The target is acetolactate synthase from Dethiosulfovibrio, an enzyme of branched-chain amino acid synthesis, and the sequence used here may cover just one domain. The site spans a helix, a neighbouring strand and the loops around them. The binder is a 119-residue nanobody, with residues numbered sequentially along each chain rather than by an antibody scheme.

Target sequence: MYRRIGVLAQDEPGTMVRIASMVLRRGYDLVSFSAERGREDGLCWCRLEVAEGQERCDRMILQLRRLMETVEVVLFEGASDFERERRSA

Starting nanobody: QVQLVESGGGLVQAGGSLRLSCTASGRTLDDYLMAWFRQAPGKEREFLATVNWLTGSTYYMDSVKGRFTISRDKGKNTVYLQMDSLKPEDTAVYYCTALNLYNEREQYWGQGTQVTVSS

Structure prediction before any mutation:
Amino acid sequence: MYRRIGVLAQDEPGTMVRIASMVLRRGYDLVSFSAERGREDGLCWCRLEVAEGQERCDRMILQLRRLMETVEVVLFEGASDFERERRSA
Amino acid sequence: QVQLVESGGGLVQAGGSLRLSCTASGRTLDDYLMAWFRQAPGKEREFLATVNWLTGSTYYMDSVKGRFTISRDKGKNTVYLQMDSLKPEDTAVYYCTALNLYNEREQYWGQGTQVTVSS
């Protein structure tokens, strides 16, 4: 079972690599990682899937929120949550 | 300061193999994390694999684990992505990146190499 995390971050060169580096260096089991093309406001959604339990996932979310590039970090519970959040925003 | 040049892309039939190369110039890569990404038209950029240049430690996303192998040759200042058991879904432009582990603002991108997998 994969937990799905959305990271709204600055659409800058290297943002994805910095996020991946943090996640992997901390030993999290990262299953997939992708990002949308940037938005008009200079931000983009990054999508992570991790094979982690609730406690470690909560810890990862707190760590992601402390990155200078991140604006928002959300945990999704269903396959359509990424799609719903994009359309709502 | 660092230039990254990808090569080795091309057309291959499903089930085939390709080896991509990413050659760096300008400085040594001892302090860098090297990575491969890909992007197909109309799709999101996808992180694939990484290698720590100094230690050789690797990590793979599930979509490519077991099929792709990242490696490096310190003598040639080059990172490789060996792609086996290719599928049409692997069709994309493949990009090499380098991130300085001690200066997070220092990162570099290649211009990409096209891989096309036909059925």

On the target, the helix presents Met16, Val17, Arg18, Ala20, Ser21, Leu24 and Arg25, and the strand runs from Val31 to Ala35. The nanobody's framework pairs with the strand, while its CDR3 lies against the helix. Every structure below, and every gain, loss or tie in binding, is a computational estimate rather than a measurement. All mutations are in the binder, and each is made on the current lead, initially the starting design.

## Thr50→Leu

Thr50, in CDR2, only grazes the target's Leu24. After Thr50→Leu, predicted binding deteriorates. The mutant cannot be placed reliably on the target, so there are no new contacts to interpret. Leucine might seem a natural partner for Leu24, but it adds bulk and removes a hydroxyl, and either change could unsettle this position.

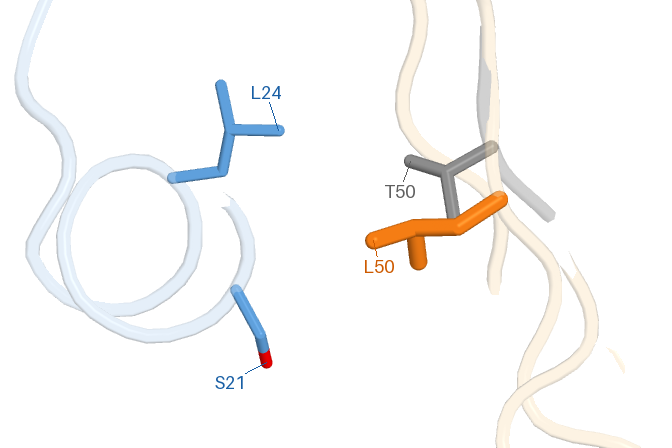
Thr50→Leu near the target's Ser21 and Leu24, with the old side chain in gray, the new one in orange and target residues in blue. In every panel, a dashed line is a polar contact in that particular model; the text follows the consensus of the predictions, so the two can differ.

## Thr50→Val

Thr50→Val alters the same marginal contact with the target's Leu24, this time keeping threonine's size and branching. It probably leaves the binder holding the target far less tightly. Again no dependable binding mode emerges. Since valine essentially swaps a hydroxyl for a methyl, bulk alone cannot explain both results. The hydroxyl may matter, perhaps within the nanobody itself.

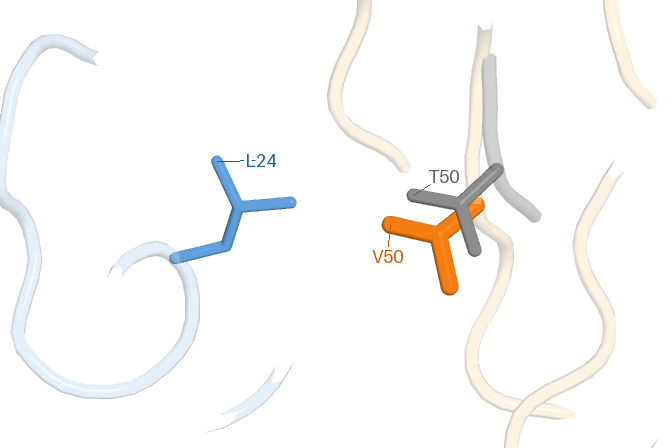
Thr50→Val beside the target's Leu24.

## Arg105→Leu

Arg105, in CDR3, brushes the target's Arg18 and Met68. Arg105→Leu is predicted to impair binding severely, and the modelled complex becomes uncertain. Removing a positive charge near the target's Arg18 looks reasonable on paper, and the faint original contacts do not explain the loss.

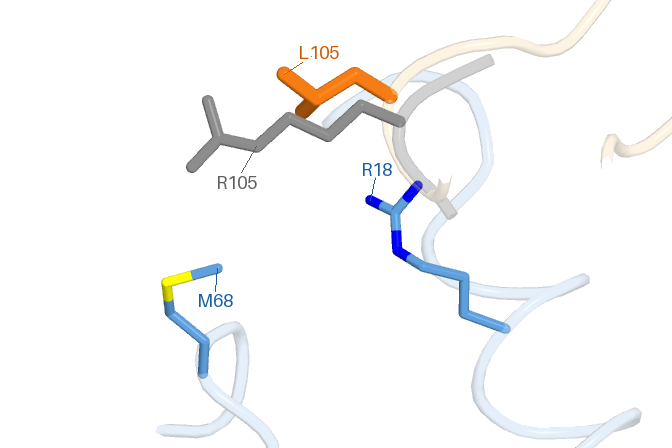
Arg105→Leu laid onto the current lead's pose, with the target's Arg18 and Met68.

## Leu101→Ala

Leu101→Ala shortens a CDR3 side chain that makes only glancing contact with the target's Ser21. Computed affinity turns out far lower, with no trustworthy placement of the binder. So light a contact hardly accounts for this, though the leucine could be helping to shape CDR3 in the starting design.

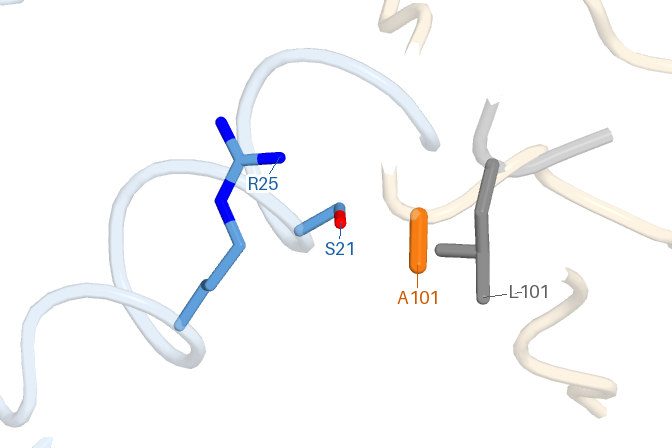
Leu101→Ala near the target's Ser21 and Arg25.

## Leu33→Tyr

Leu33, in CDR1, rests against Ser21 on the target helix. Should the binder carry Leu33→Tyr, its affinity is expected to fall sharply. The prediction no longer settles on a clear arrangement of the two proteins. Serine is small and lets a partner come close to the helix, which may leave too little room for an aromatic ring.

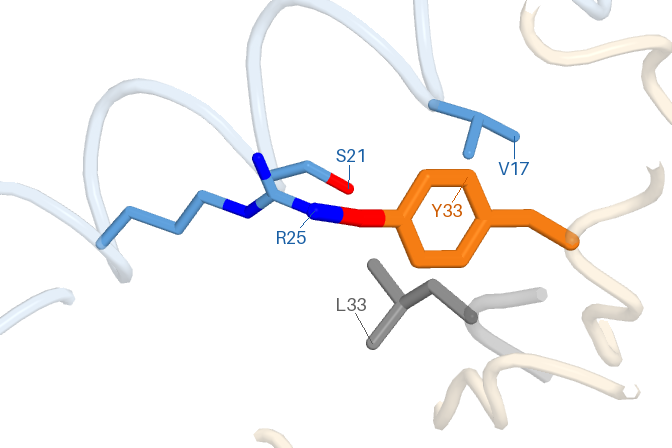
Leu33→Tyr with the target's Val17, Ser21 and Arg25.

## Gln107→Tyr

Gln107, in CDR3, lies over the target's Pro13 and Gly14 at the start of the helix. Relative to the current lead, Gln107→Tyr is predicted to benefit binding. Tyrosine keeps both contacts and adds a hydrogen bond to the Gly14 backbone. Elsewhere in CDR3, Leu101 now leans on the target's Arg25, and Glu104 forms a salt bridge with that arginine. The gain may reflect both better cover for a largely nonpolar patch and a better seated loop. This mutant becomes the current lead.

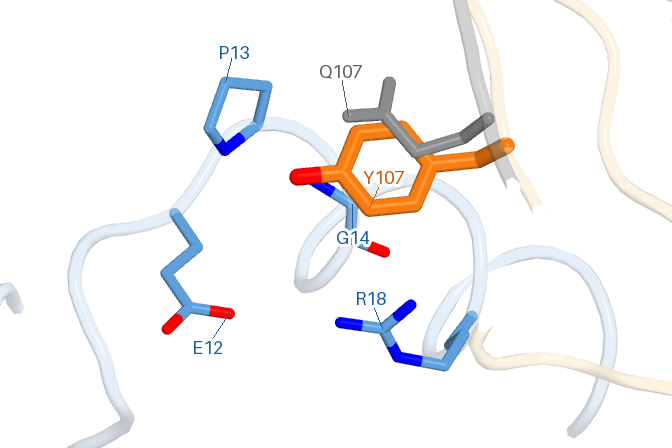
Gln107→Tyr with the target's Glu12, Pro13, Gly14 and Arg18.

## Leu101→Ala with Tyr107

In the current lead, Leu101 sits against the target's Arg25 and hydrogen-bonds to it through its own backbone. After Leu101→Ala, modelled binding remains comparable, and the lead keeps its leucine. Alanine makes no consistent contact with the target, so those interactions appear dispensable here. The same mutation was very costly in the starting design, which suggests that Tyr107 makes the interface less dependent on position 101.

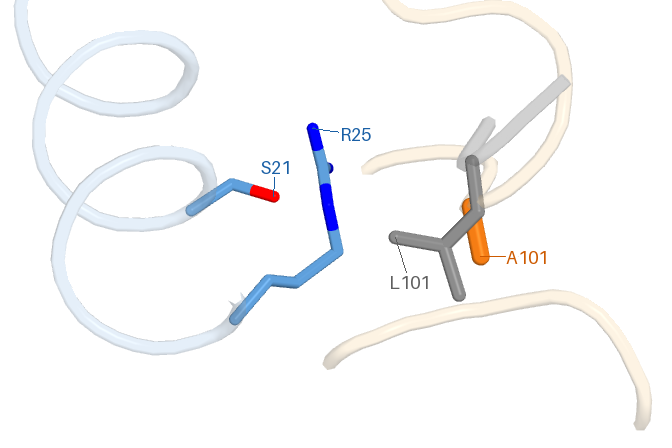
Leu101→Ala in the Tyr107 background, near the target's Ser21 and Arg25.

## Leu33→Arg

Leu33→Arg puts a long, charged side chain where leucine meets the target's Ser21. The mutant probably binds far less tightly, and its position on the target is left unresolved. Arginine would bring positive charge toward a helix already bearing Arg18 and Arg25. The simpler inference, which also covers tyrosine, is that this spot suits a compact nonpolar residue.

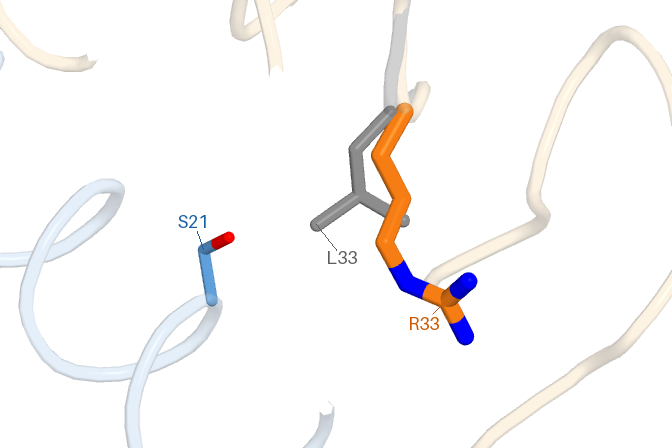
Arg from the Leu33→Arg mutant laid onto the current lead's pose, beside the target's Ser21.

## Tyr59→Trp

Tyr59, in CDR2, nestles against the target's Leu24 and Leu30 and hydrogen-bonds to Asp29 and the Leu30 backbone. Tyr59→Trp greatly weakens predicted binding, and no credible complex is obtained. Tryptophan is aromatic too, but it is wider and has no hydroxyl, so it probably cannot reproduce tyrosine's combination of fit and hydrogen bonding.

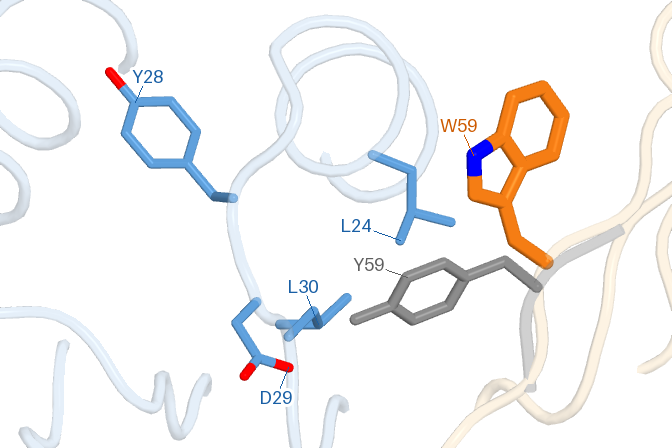
Tyr59→Trp with the target's Leu24, Tyr28, Asp29 and Leu30.

## Arg105→Tyr

In the current lead, Arg105 contacts the target's Met68. Computed affinity following Arg105→Tyr turns out higher. The tyrosine lies against the target's Arg18 instead, where an aromatic face can complement a guanidinium group. Leucine also removed the charge yet fared badly, albeit in the starting design, so the ring may matter more than neutrality. Tyr105 joins Tyr107 in the current lead.

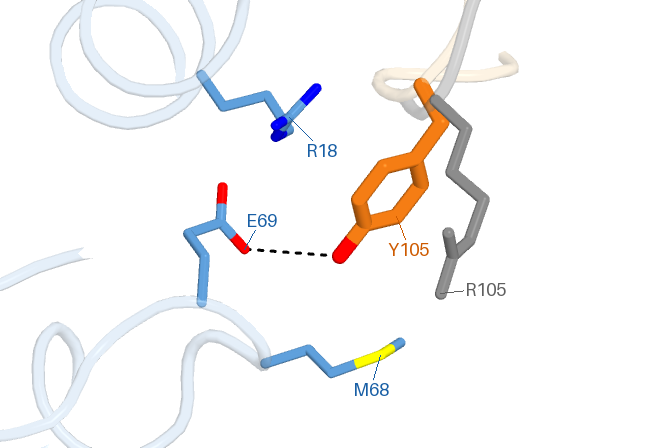
Arg105→Tyr with the target's Arg18, Met68 and Glu69.

## Glu104→Pro

Glu104, in CDR3, rests against the target's Arg18 and hydrogen-bonds to it through its own backbone. With Glu104→Pro, affinity is expected to drop steeply. The binder adopts a different pose, in which the proline touches the target's Trp45 and makes a backbone hydrogen bond to its Arg39. Proline restricts the backbone and removes an acid facing a basic helix, and either could disrupt the original seating of CDR3.

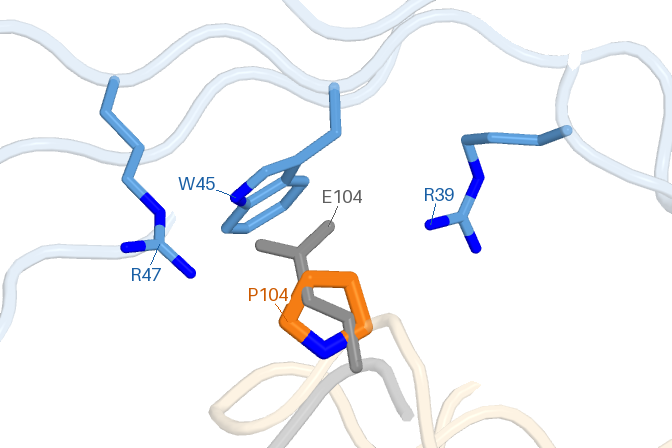
Glu104→Pro with the target's Arg39, Trp45 and Arg47, the lead's binder being laid onto the mutant's pose.

## Tyr107→Val

Tyr107 covers the target's Pro13 and Gly14. Against the current lead, Tyr107→Val is likely to be beneficial for binding. Valine keeps the Gly14 contact and trades Pro13 for the target's Val17, while the binder's Leu101 loses its backbone hydrogen bond to Arg25. Neither the ring nor its hydroxyl is evidently required. The progression from glutamine through tyrosine to valine suggests that nonpolar contact is what counts here. Val107 is carried forward alongside Tyr105.

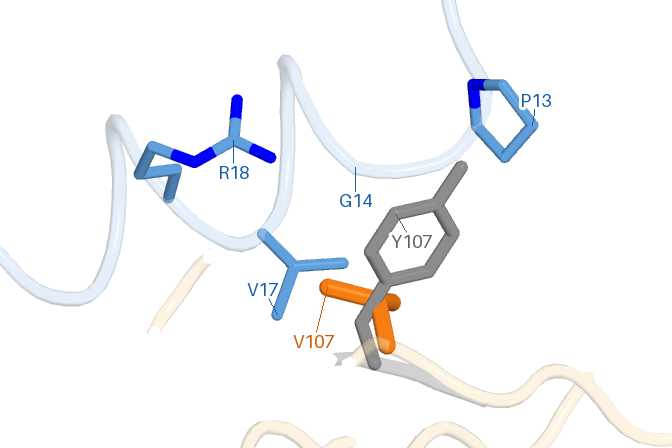
Tyr107→Val with the target's Pro13, Gly14, Val17 and Arg18.

## Tyr105→Arg

Tyr105→Arg restores the original residue where tyrosine lies against the target's Arg18, now with Val107 present. Predicted binding stays about the same, and the lead retains Tyr105. The arginine sits close to the like-charged Arg18 without an evident penalty, which the contacts do not explain. Tyrosine's earlier advantage therefore seems to depend on the rest of the loop.

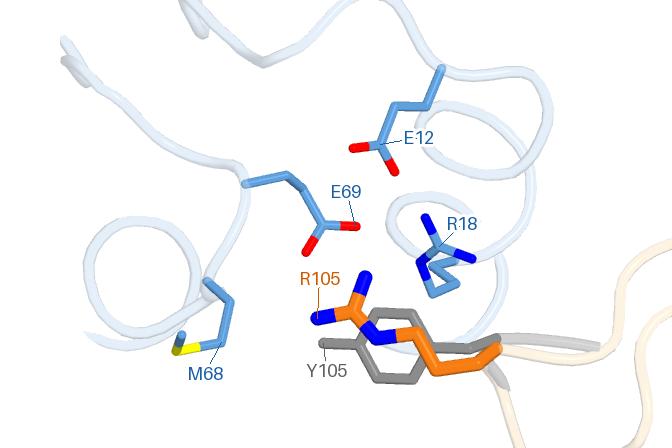
Tyr105→Arg with the target's Glu12, Arg18, Met68 and Glu69.

## Tyr59→Met

Tyr59 still touches the target's Leu24 and Leu30 and hydrogen-bonds to Asp29 and the Leu30 backbone. Tyr59→Met probably leaves the binder gripping the target less tightly. Methionine keeps only the Leu24 contact. Elsewhere, the binder's Met61 gains contact with the target's Val31 and Leu101 regains its backbone bond to Arg25, but Glu104 loses a hydrogen bond to Ser21. A flexible nonpolar chain apparently does only part of tyrosine's job.

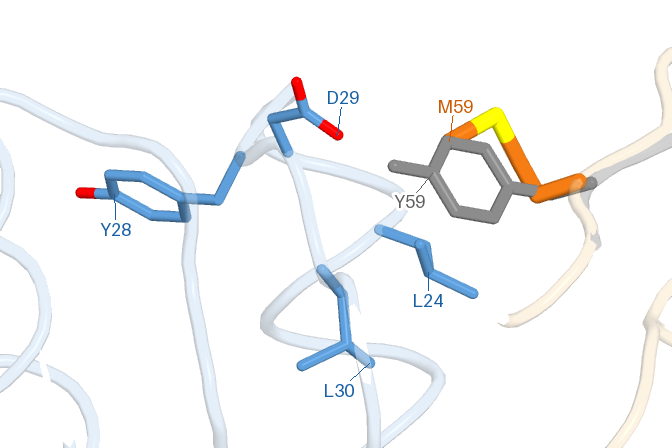
Tyr59→Met with the target's Leu24, Tyr28, Asp29 and Leu30.

## Tyr59→Phe

Tyr59→Phe removes just the hydroxyl from the residue that engages the target's Leu24, Asp29 and Leu30. This is predicted to impair binding heavily. Phenylalanine touches only Leu24, losing both hydrogen bonds and the Leu30 contact, although the binder's Leu101 again recovers its backbone bond to Arg25. All three replacements lack the hydroxyl and all score as losses, which points to that group as an anchor. Methionine may suffer least because it can flex to fit.

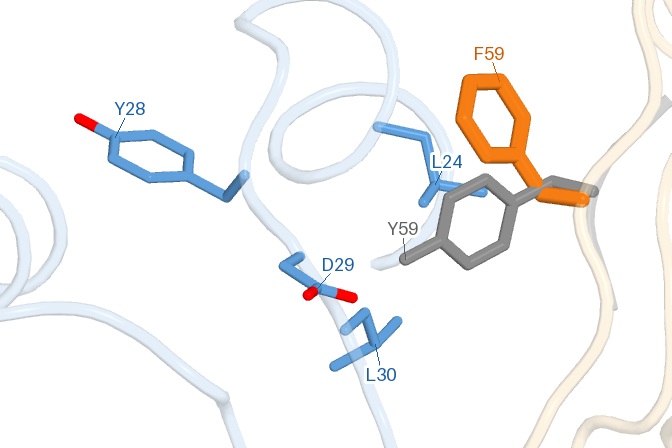
Tyr59→Phe with the target's Leu24, Tyr28, Asp29 and Leu30.

## Thr97→Tyr

Thr97, at the base of CDR3, sits against the target's Val17. Modelled affinity following Thr97→Tyr turns out far lower. The binder shifts to another pose, where the tyrosine lies against the target's Asp41 and hydrogen-bonds to both Asp41 and Arg39. In the lead, the target's Val17 is surrounded by several binder side chains, so a large ring probably cannot fit without displacing the nanobody.

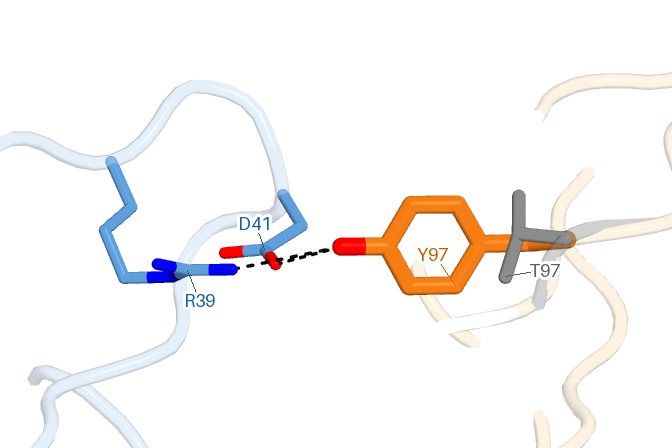
Thr97→Tyr with the target's Arg39 and Asp41, the lead's binder being laid onto the mutant's pose.

## What the target wants

The best design overall carries Arg105→Tyr/Gln107→Val. It is predicted to bind far better than the starting nanobody, through a confidently modelled interface.

Final nanobody: QVQLVESGGGLVQAGGSLRLSCTASGRTLDDYLMAWFRQAPGKEREFLATVNWLTGSTYYMDSVKGRFTISRDKGKNTVYLQMDSLKPEDTAVYYCTALNLYNEYEVYWGQGTQVTVSS

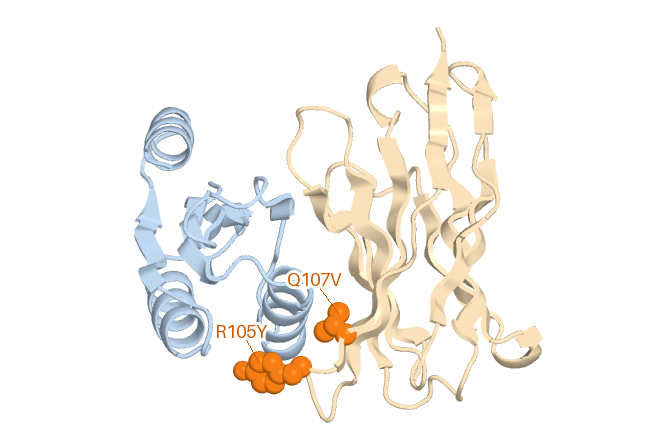
The whole final complex, with the target in pale blue, the binder in pale orange and the side chains that differ from the start as orange spheres.

The predictions favor close, mostly nonpolar cover of the target helix. Its Val17 is enclosed by the binder's Phe37, Thr97, Leu99, Val107 and Trp109, and valine is the best residue tried at 107. Against the target's Ser21, the compact Leu33 is preferred. The target's Arg18 and Arg25 are met by the binder's Glu104, whose acid forms a salt bridge with Arg25. Tyr105 suits Arg18, though arginine does about as well once Val107 is present, and Leu101 matters in the starting design but little alongside Tyr107.

Along the target strand, the binder's Arg45, Phe47 and Asp62 pair backbone to backbone with Ala35, Phe33 and Val31, respectively, while its Glu44 forms a salt bridge with the target's Arg47. These framework contacts persist from start to finish, but no mutation tests them. Between helix and strand, the predictions strongly favor tyrosine at binder position 59, with a ring for the target's Leu24 and Leu30 and a hydroxyl for Asp29 and the Leu30 backbone.

They disfavor larger side chains at binder positions 33 and 97, proline at 104, leucine at 105 in the starting background, and nonpolar replacements for the hydroxyl-bearing Thr50 and Tyr59.